# Designing a minibinder for a Brevibacillus DUF3221 protein

The target is a DUF3221 domain-containing protein from Brevibacillus.

Target sequence: MSTLKKTLILIIAALLITGCTTNHKDVEKQALTGYVTEKDFQKKGLLVIENDETKTSDENFYAAEWYFPKEEAVFLDSKGNNISYDEIEVGHTVSTWSTTPSAQSYPSGAELSKLVINEESKNPINQMDEKSAIQHAINYLKSKHDDGIIIKSASGQKDYWQIKATDYDHKKETNLQIHAQTGEVKEF

Starting binder sequence: SILDNLSEEEREEFIEIIEEEIEEIAKKYDGEVIEFRGEKRIRQKMPPEEALPRIRSLFEALKYLLRR

The two are predicted to dock like this:
Amino acid sequence: MSTLKKTLILIIAALLITGCTTNHKDVEKQALTGYVTEKDFQKKGLLVIENDETKTSDENFYAAEWYFPKEEAVFLDSKGNNISYDEIEVGHTVSTWSTTPSAQSYPSGAELSKLVINEESKNPINQMDEKSAIQHAINYLKSKHDDGIIIKSASGQKDYWQIKATDYDHKKETNLQIHAQTGEVKEF
Amino acid sequence: SILDNLSEEEREEFIEIIEEEIEEIAKKYDGEVIEFRGEKRIRQKMPPEEALPRIRSLFEALKYLLRR
Repeated sequence: MSTLKKTLILIIAALLITGCTTNHKDVEKQALTGYVTEKDFQKKGLLVIENDETKTSDENFYAAEWYFPKEEAVFLDSKGNNISYDEIEVGHTVSTWSTTPSAQSYPSGAELSKLVINEESKNPINQMDEKSAIQHAINYLKSKHDDGIIIKSASGQKDYWQIKATDYDHKKETNLQIHAQTGEVKEF
Repeated sequence: SILDNLSEEEREEFIEIIEEEIEEIAKKYDGEVIEFRGEKRIRQKMPPEEALPRIRSLFEALKYLLRR
């Protein structure tokens, strides 16, 4: 391929990229509802992954997206009060709003304009809340593999939480019991 | 657009250049290109925030050129 043709192709690619970004309008749209499964403190990133109760697609697909907050991003608790990034924890269920399309990756990536911490699901009769149970589960699973962690469901019982999880490829399906008083994790 | 008037040979060359750039971005940020539900994606722990616009544009161009 001649040097002229290579130069022309690169110019065309640059024009296409520029054109796509210059025609974009910042429309805030609700993006995902799911568990926060990871944070990146340097970029104030938040990884949100759908679960069985919140996913919108067919079976065995859980949308997963990293969010990077805009300067003016708004974080709210379940009562509508302003909170900080630091108050968002792994294991929270959140809803997100974005002003950019998702990048073609898994997890995907987008700019965050708003996040709301949802009320926890069913309040269990045991001592451990859902967020804490999910934190225990994620910490345990991170010690076992590095292939991504999807928390599919969390169910509170009298003395424990039952948590179903998998990896990004759905090859490491795992069922966990988290003891509500001690935080001890067992596979079953 | 300009992409509509490419010869078949030019179209194939452009696809190859875009795919190489996508592979280079994936390697740069410790990811890999995979196929998921019939579409290419970058598998990685965290997509680089600074590269998100470029990743979006490259995949949009690729999708357009592969359309039939």

Every structure and binding outcome described here comes from computational prediction, and none has been measured.

## The second strand and the loop that follows

Q: What does I42Q/P47E do? The binder's I42, in its second strand, forms backbone hydrogen bonds with target Q104 and Y106 and rests against S105. In the following loop, binder P47 lies against target W66.

A: Predicted binding is much weaker, and the starting design remains the baseline. No reliable bound arrangement emerges. Replacing nonpolar contact residues with polar ones may be the cause, but this design cannot separate the two changes.

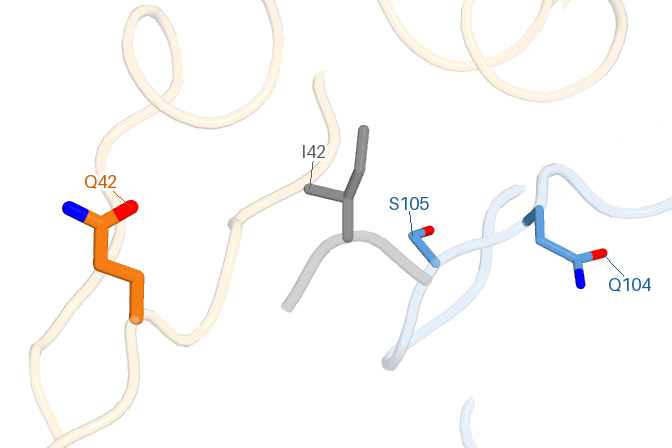
I42Q is overlaid on the baseline's pose near target Q104 and S105, with the old side chain gray, the new one orange and target residues blue. Only one of the repeated predictions is pictured each time, with dashes for its possible hydrogen bonds; the discussion ignores those that don't recur across predictions.

Q: How does M46R fare? This methionine in the binder's loop nestles against target D40, W66 and F68.

A: It scores below the baseline and is dropped. The binder's placement becomes uncertain. Although arginine could in principle pair with target D40, the neighbouring aromatic rings probably suit a flexible, uncharged side chain better.

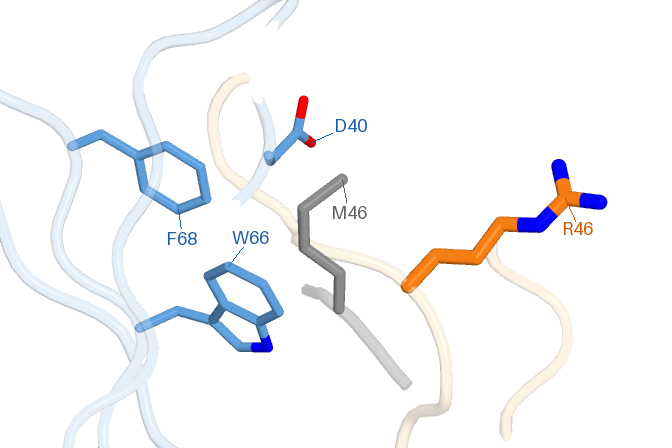
M46R is shown with target D40, W66 and F68.

Q: What happens with I42H alone, where the binder's isoleucine touches target S105 and pairs its backbone with Q104 and Y106?

A: The result is a large predicted loss, so isoleucine stays. There is no dependable complex to inspect. The side chain evidently matters even though the hydrogen bonds use the backbone, perhaps because a polar ring supports this strand pairing less well.

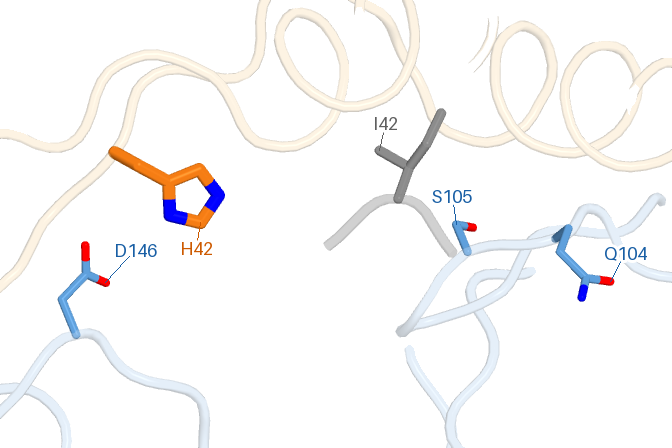
I42H is superimposed on the baseline's pose beside target Q104, S105 and D146.

Q: What about P47Y, which puts an aromatic side chain where the binder's loop proline meets target W66?

A: The design scores far below the baseline and is set aside. Its bound position cannot be assigned with confidence. Proline restricts the backbone and may shape the turn into the second helix, a job tyrosine would do poorly. The same could apply to the glutamate tried earlier.

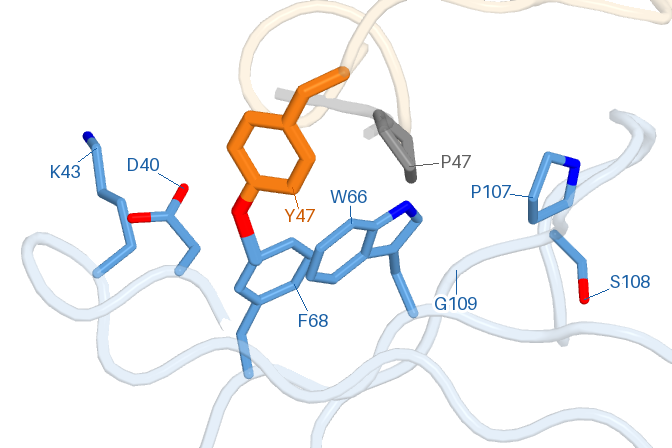
P47Y appears among target residues including K43, W66, F68 and P107.

Q: How does E39H compare? The binder's E39 sits in the second strand and only grazes target Q104.

A: Predicted binding is weaker, and glutamate is retained. The variant has no well-defined docking position. Such a marginal original contact does not explain the loss.

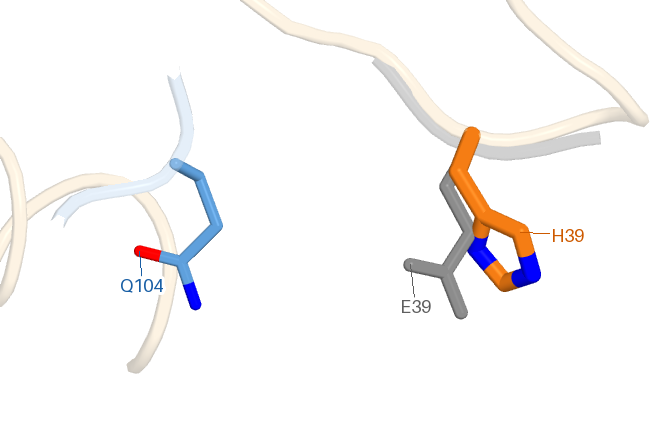
E39H is shown next to target Q104.

## Around the target's aromatic residues

Q: What follows from E49L, in the binder's second helix, where glutamate leans on target F68?

A: Predicted binding is about the same, so the baseline stands. Leucine also contacts target F68, which suggests that this contact does not depend on a negative charge.

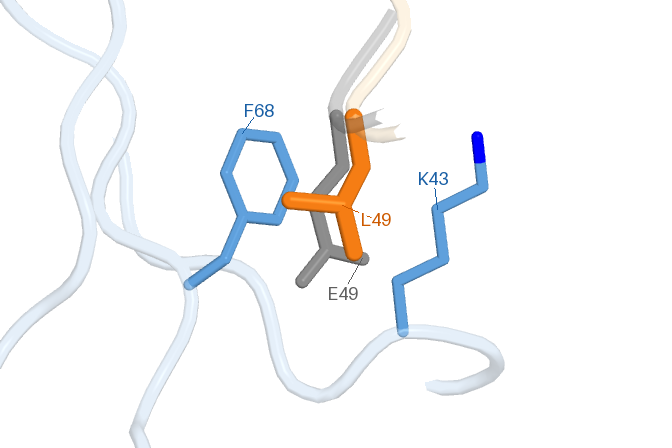
E49L is drawn with target K43 and F68.

Q: What is the effect of K45I/E60F? The binder's loop residue K45 makes a backbone hydrogen bond to target W66 and a salt bridge with D146. Binder E60, in the second helix, has no consistent target partner.

A: The pair brings a large predicted loss and is discarded. No convincing complex is modelled. Isoleucine cannot form the salt bridge, which is a plausible cause, but the added phenylalanine could also contribute.

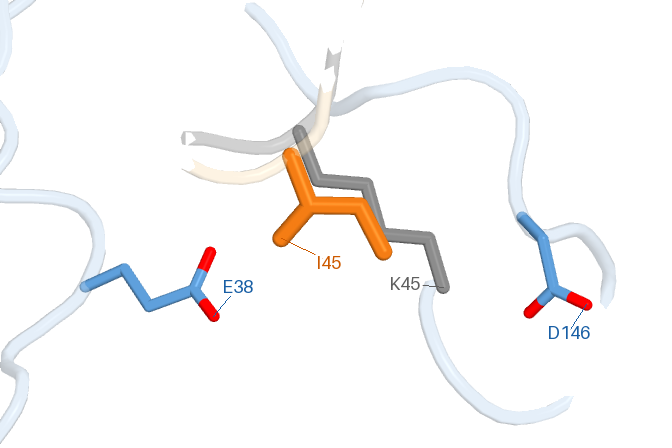
K45I is shown near target E38 and D146.

Q: How does F36E/S57F turn out? The binder's F36, in the first strand, contacts target F61, while binder S57, in the second helix, touches target I17.

A: Predicted binding is far weaker, and neither change is kept. The binder cannot be placed reliably. A charge beside target F61 may be unfavorable, or the bulkier residue at binder position 57 may fit poorly, but neither effect is isolated here.

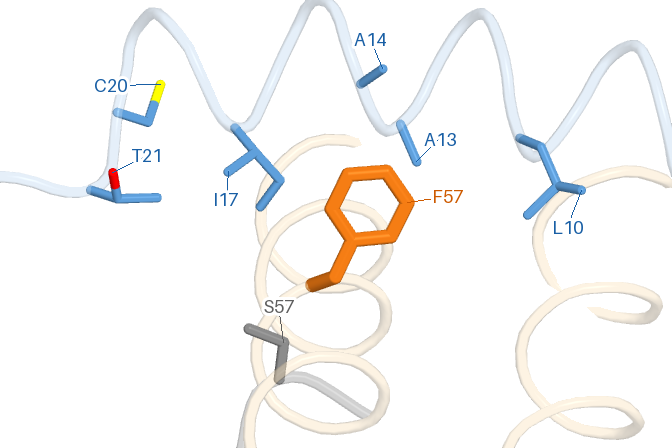
S57F is pictured with target residues including A13, A14 and I17.

Q: What does F36M do on its own, exchanging the binder's ring beside target F61 for a flexible nonpolar chain?

A: It gives a large predicted gain and becomes the baseline. Binder M36 now lies against target Y106. In the binder's first helix, F14 shifts from target I9 to L8, and binder E13 loses touch with target M1. Methionine may adapt to this aromatic patch better than a rigid ring, while keeping the hydrophobic character that glutamate lacks.

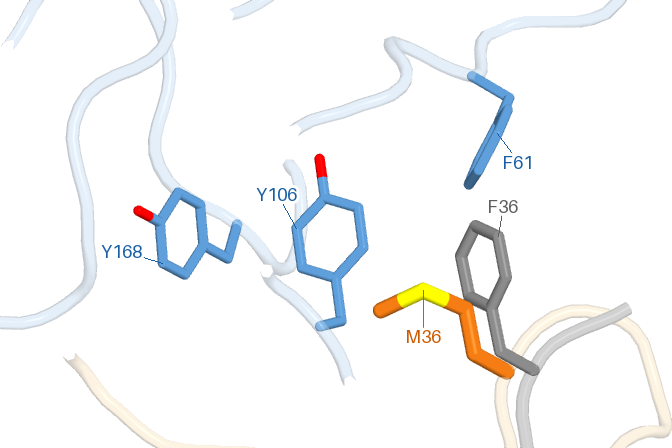
F36M is shown with target F61, Y106 and Y168.

Q: What comes of adding E49Y/A51E to the M36 baseline? Both sit in the binder's second helix, where E49 touches target F68 and binder A51 makes no lasting contact with the target.

A: Predicted binding is stronger, and both changes carry forward. Binder Y49 keeps the contact with target F68 and also reaches E111, touching it and forming a hydrogen bond. Binder E51 finds no regular partner.

Elsewhere, binder I2, E13 and F14 pick up target I12, M1 and I9, respectively. Binder F14 leaves target L8, and binder K40 loses a backbone hydrogen bond to target Q104. Tyrosine offers a ring and a hydrogen bond donor that leucine lacks, which could explain the gain, although a contribution from A51E cannot be excluded.

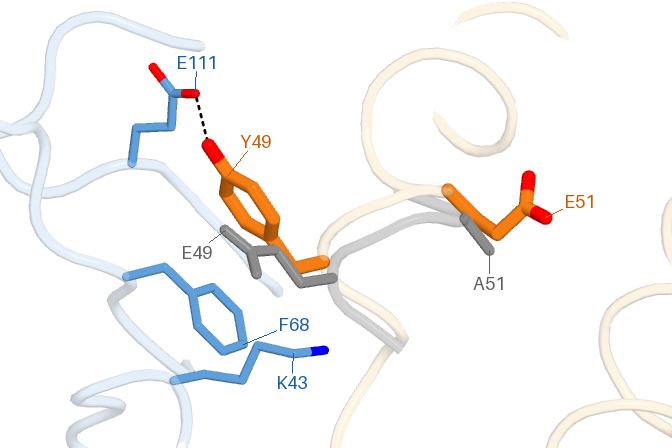
E49Y/A51E is displayed with target K43, F68 and E111.

## The faces of the two helices

Q: How does I17E fare? In the baseline, this isoleucine of the binder's first helix touches target M1, K6, I9 and L10.

A: It scores about level with the baseline and is not adopted. Binder E17 contacts target K5 and I9, forming a salt bridge with the lysine. Binder L3 replaces I2 against target I12, binder E60 gains a hydrogen bond to target Q104, and binder E13 leaves target M1. The new interactions may offset lost hydrophobic contact, or this region may contribute little.

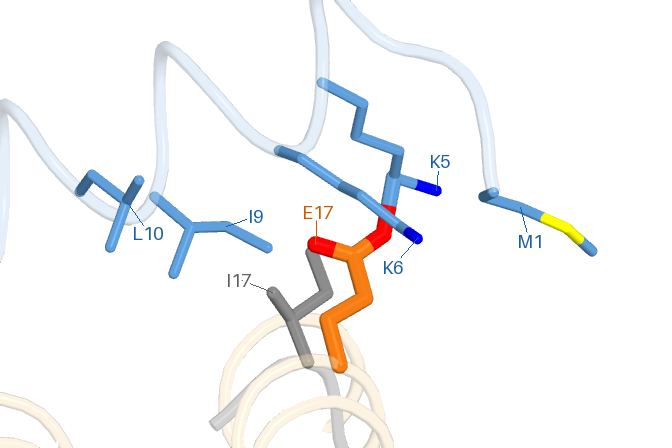
I17E is shown with target M1, K5, K6, I9 and L10.

Q: What does L52G do, in the binder's second helix, where leucine sits against target F68, A103 and G109?

A: Predicted binding is much weaker, so leucine remains. The prediction no longer settles on a trustworthy complex. Glycine probably leaves a gap against the target, and its flexibility may also loosen the helix.

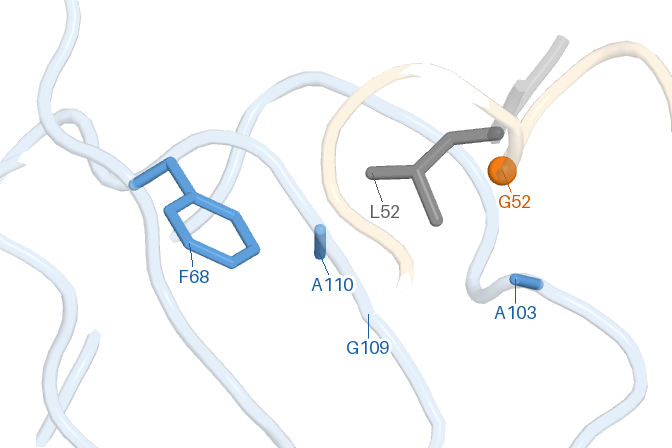
L52G is drawn beside target F68, A103, G109 and A110.

Q: What about S57Y, which enlarges the serine of the binder's second helix that touches target I17?

A: Predicted binding is essentially unchanged, and serine stays. The tyrosine contacts target A14 instead. Binder K40 regains its backbone hydrogen bond to target Q104, while binder I2 loses target I12. There seems to be room for a ring here, which points toward F36E in the earlier F36E/S57F loss, though both the ring and the baseline differ.

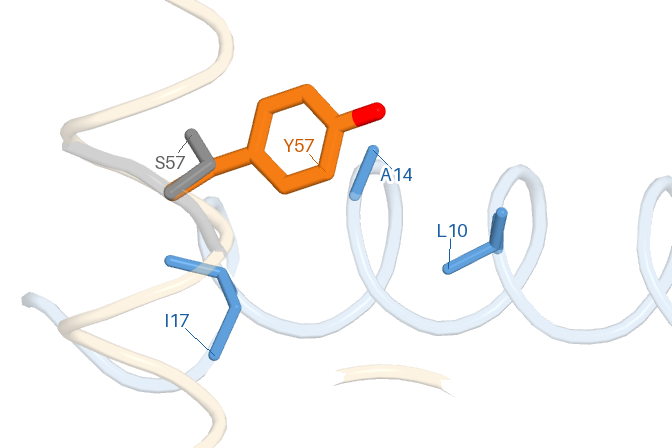
S57Y appears with target L10, A14 and I17.

Q: How does I55K compare? The binder's I55, also in the second helix, rests on target A103 and Q104.

A: It scores far below the baseline and is rejected. No bound arrangement is predicted with confidence. A likely reason is that lysine brings a charge into a close nonpolar contact, where shedding its surrounding water is costly.

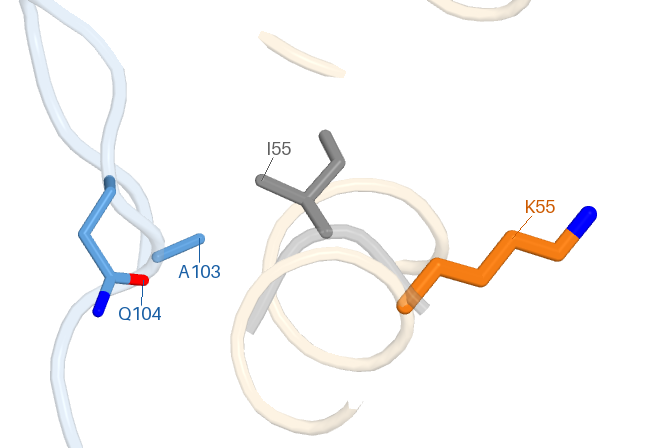
I55K is laid over the baseline's pose beside target A103 and Q104.

## The backbone pairing

Q: What happens with I42L? The binder's isoleucine touches target S105, and its backbone bonds to target Q104 and Y106.

A: This is a predicted loss, and the baseline holds. Leucine preserves those local contacts. Farther away, binder E60 gains a hydrogen bond to target Q104, binder L3 leaves target L16, and binder E13 loses a salt bridge with target K5. The local contacts do not explain the result. Isoleucine branches at its beta carbon, which favors strand geometry, and leucine, histidine and glutamine may all suffer from lacking that feature.

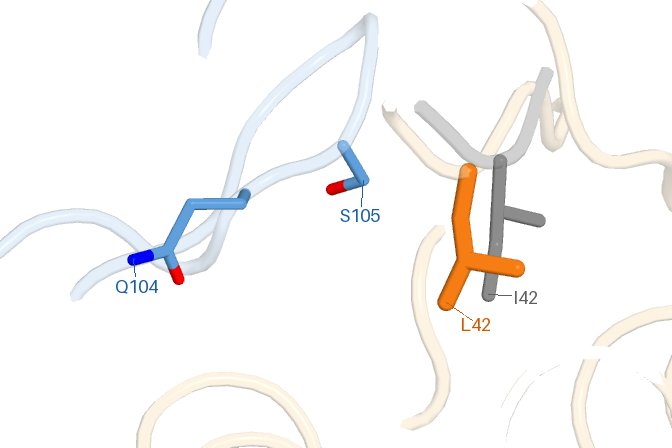
I42L is shown against target Q104 and S105.

Q: What is the effect of Q44I? This binder residue begins the loop after the second strand and shares a backbone hydrogen bond with target Y106.

A: The design scores above the baseline and replaces it. Binder I44 keeps the same hydrogen bond and adds no contact, while binder I2, L3 and E13 lose their links to target I12, L16 and K5, respectively. The contacts leave the gain unexplained, although beta branching might help hold the backbone extended for pairing.

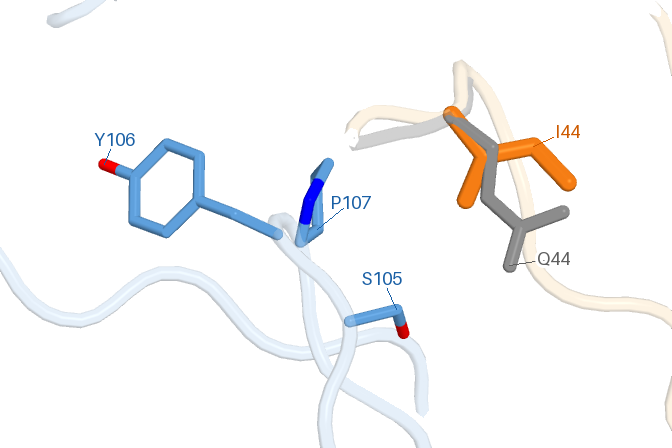
Q44I is pictured with target S105, Y106 and P107.

## The first helix

Q: What does E13Y do in the binder's first helix, where glutamate now only brushes target M1?

A: It makes little difference to predicted binding and is not kept. The tyrosine has no persistent target contact, so its ring apparently finds nothing useful to rest on.

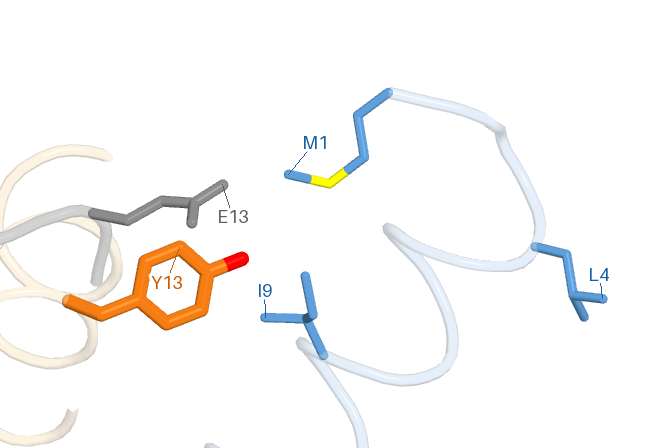
E13Y is shown near target M1, L4 and I9.

Q: How does F14H fare, given that this phenylalanine in the binder's first helix lies against target L8 and I12?

A: The design is roughly even with the baseline, which stays in place. Histidine touches target I9 instead. Tolerance of a smaller, more polar ring suggests that this hydrophobic contact is not a major anchor.

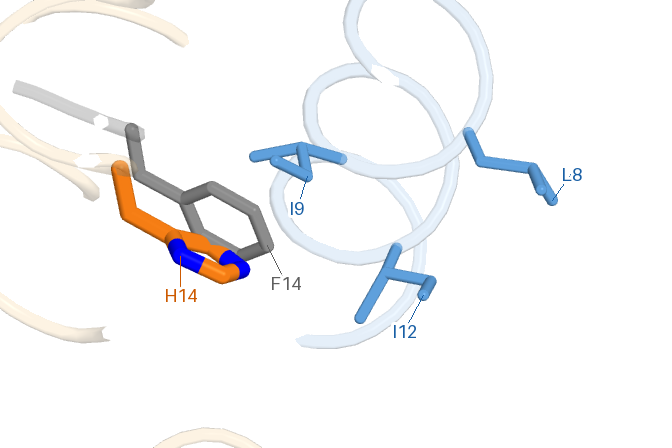
F14H is drawn with target L8, I9 and I12.

## The whole interface

The best design overall carries F36M/Q44I/E49Y/A51E. Its predicted binding is much stronger than that of the starting design, and its interface is modelled with confidence.

Final binder sequence: SILDNLSEEEREEFIEIIEEEIEEIAKKYDGEVIEMRGEKRIRIKMPPYEELPRIRSLFEALKYLLRR

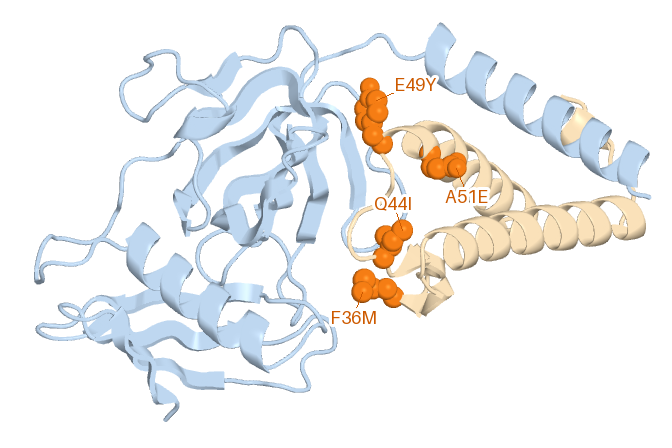
The final complex shows the target in pale blue and the binder in pale orange, with side chains that differ from the start as orange spheres.

The predictions favor a binder that pairs its backbone with target Q104 and Y106 and surrounds that pairing with nonpolar side chains. Isoleucine is the preferred residue among those tried at binder positions 42 and 44, possibly because it supports an extended backbone. At binder position 36, flexible methionine is favored over phenylalanine and ends up against both target F61 and Y106.

In the binder's loop, the predictions favor keeping M46 and P47 against target W66. Binder R43 and K45 form salt bridges with target D169 and D146, respectively, and are reasonable to preserve, although neither is tested alone. In the second helix, binder L52 and I55 supply hydrophobic bulk around target A103. Binder Y49 spans target F68 and E111, with its predicted benefit seen only alongside A51E.

Binder positions 13, 14, 17 and 57, which face the target's hydrophobic N-terminal segment, tolerate the single changes tried without a predicted gain. The predictions argue against placing positive charge at binder positions 46 or 55, removing the side chain at 52, or replacing I42 or P47. They also favor E39 over histidine, so even a residue with little target contact should not be assumed free to change.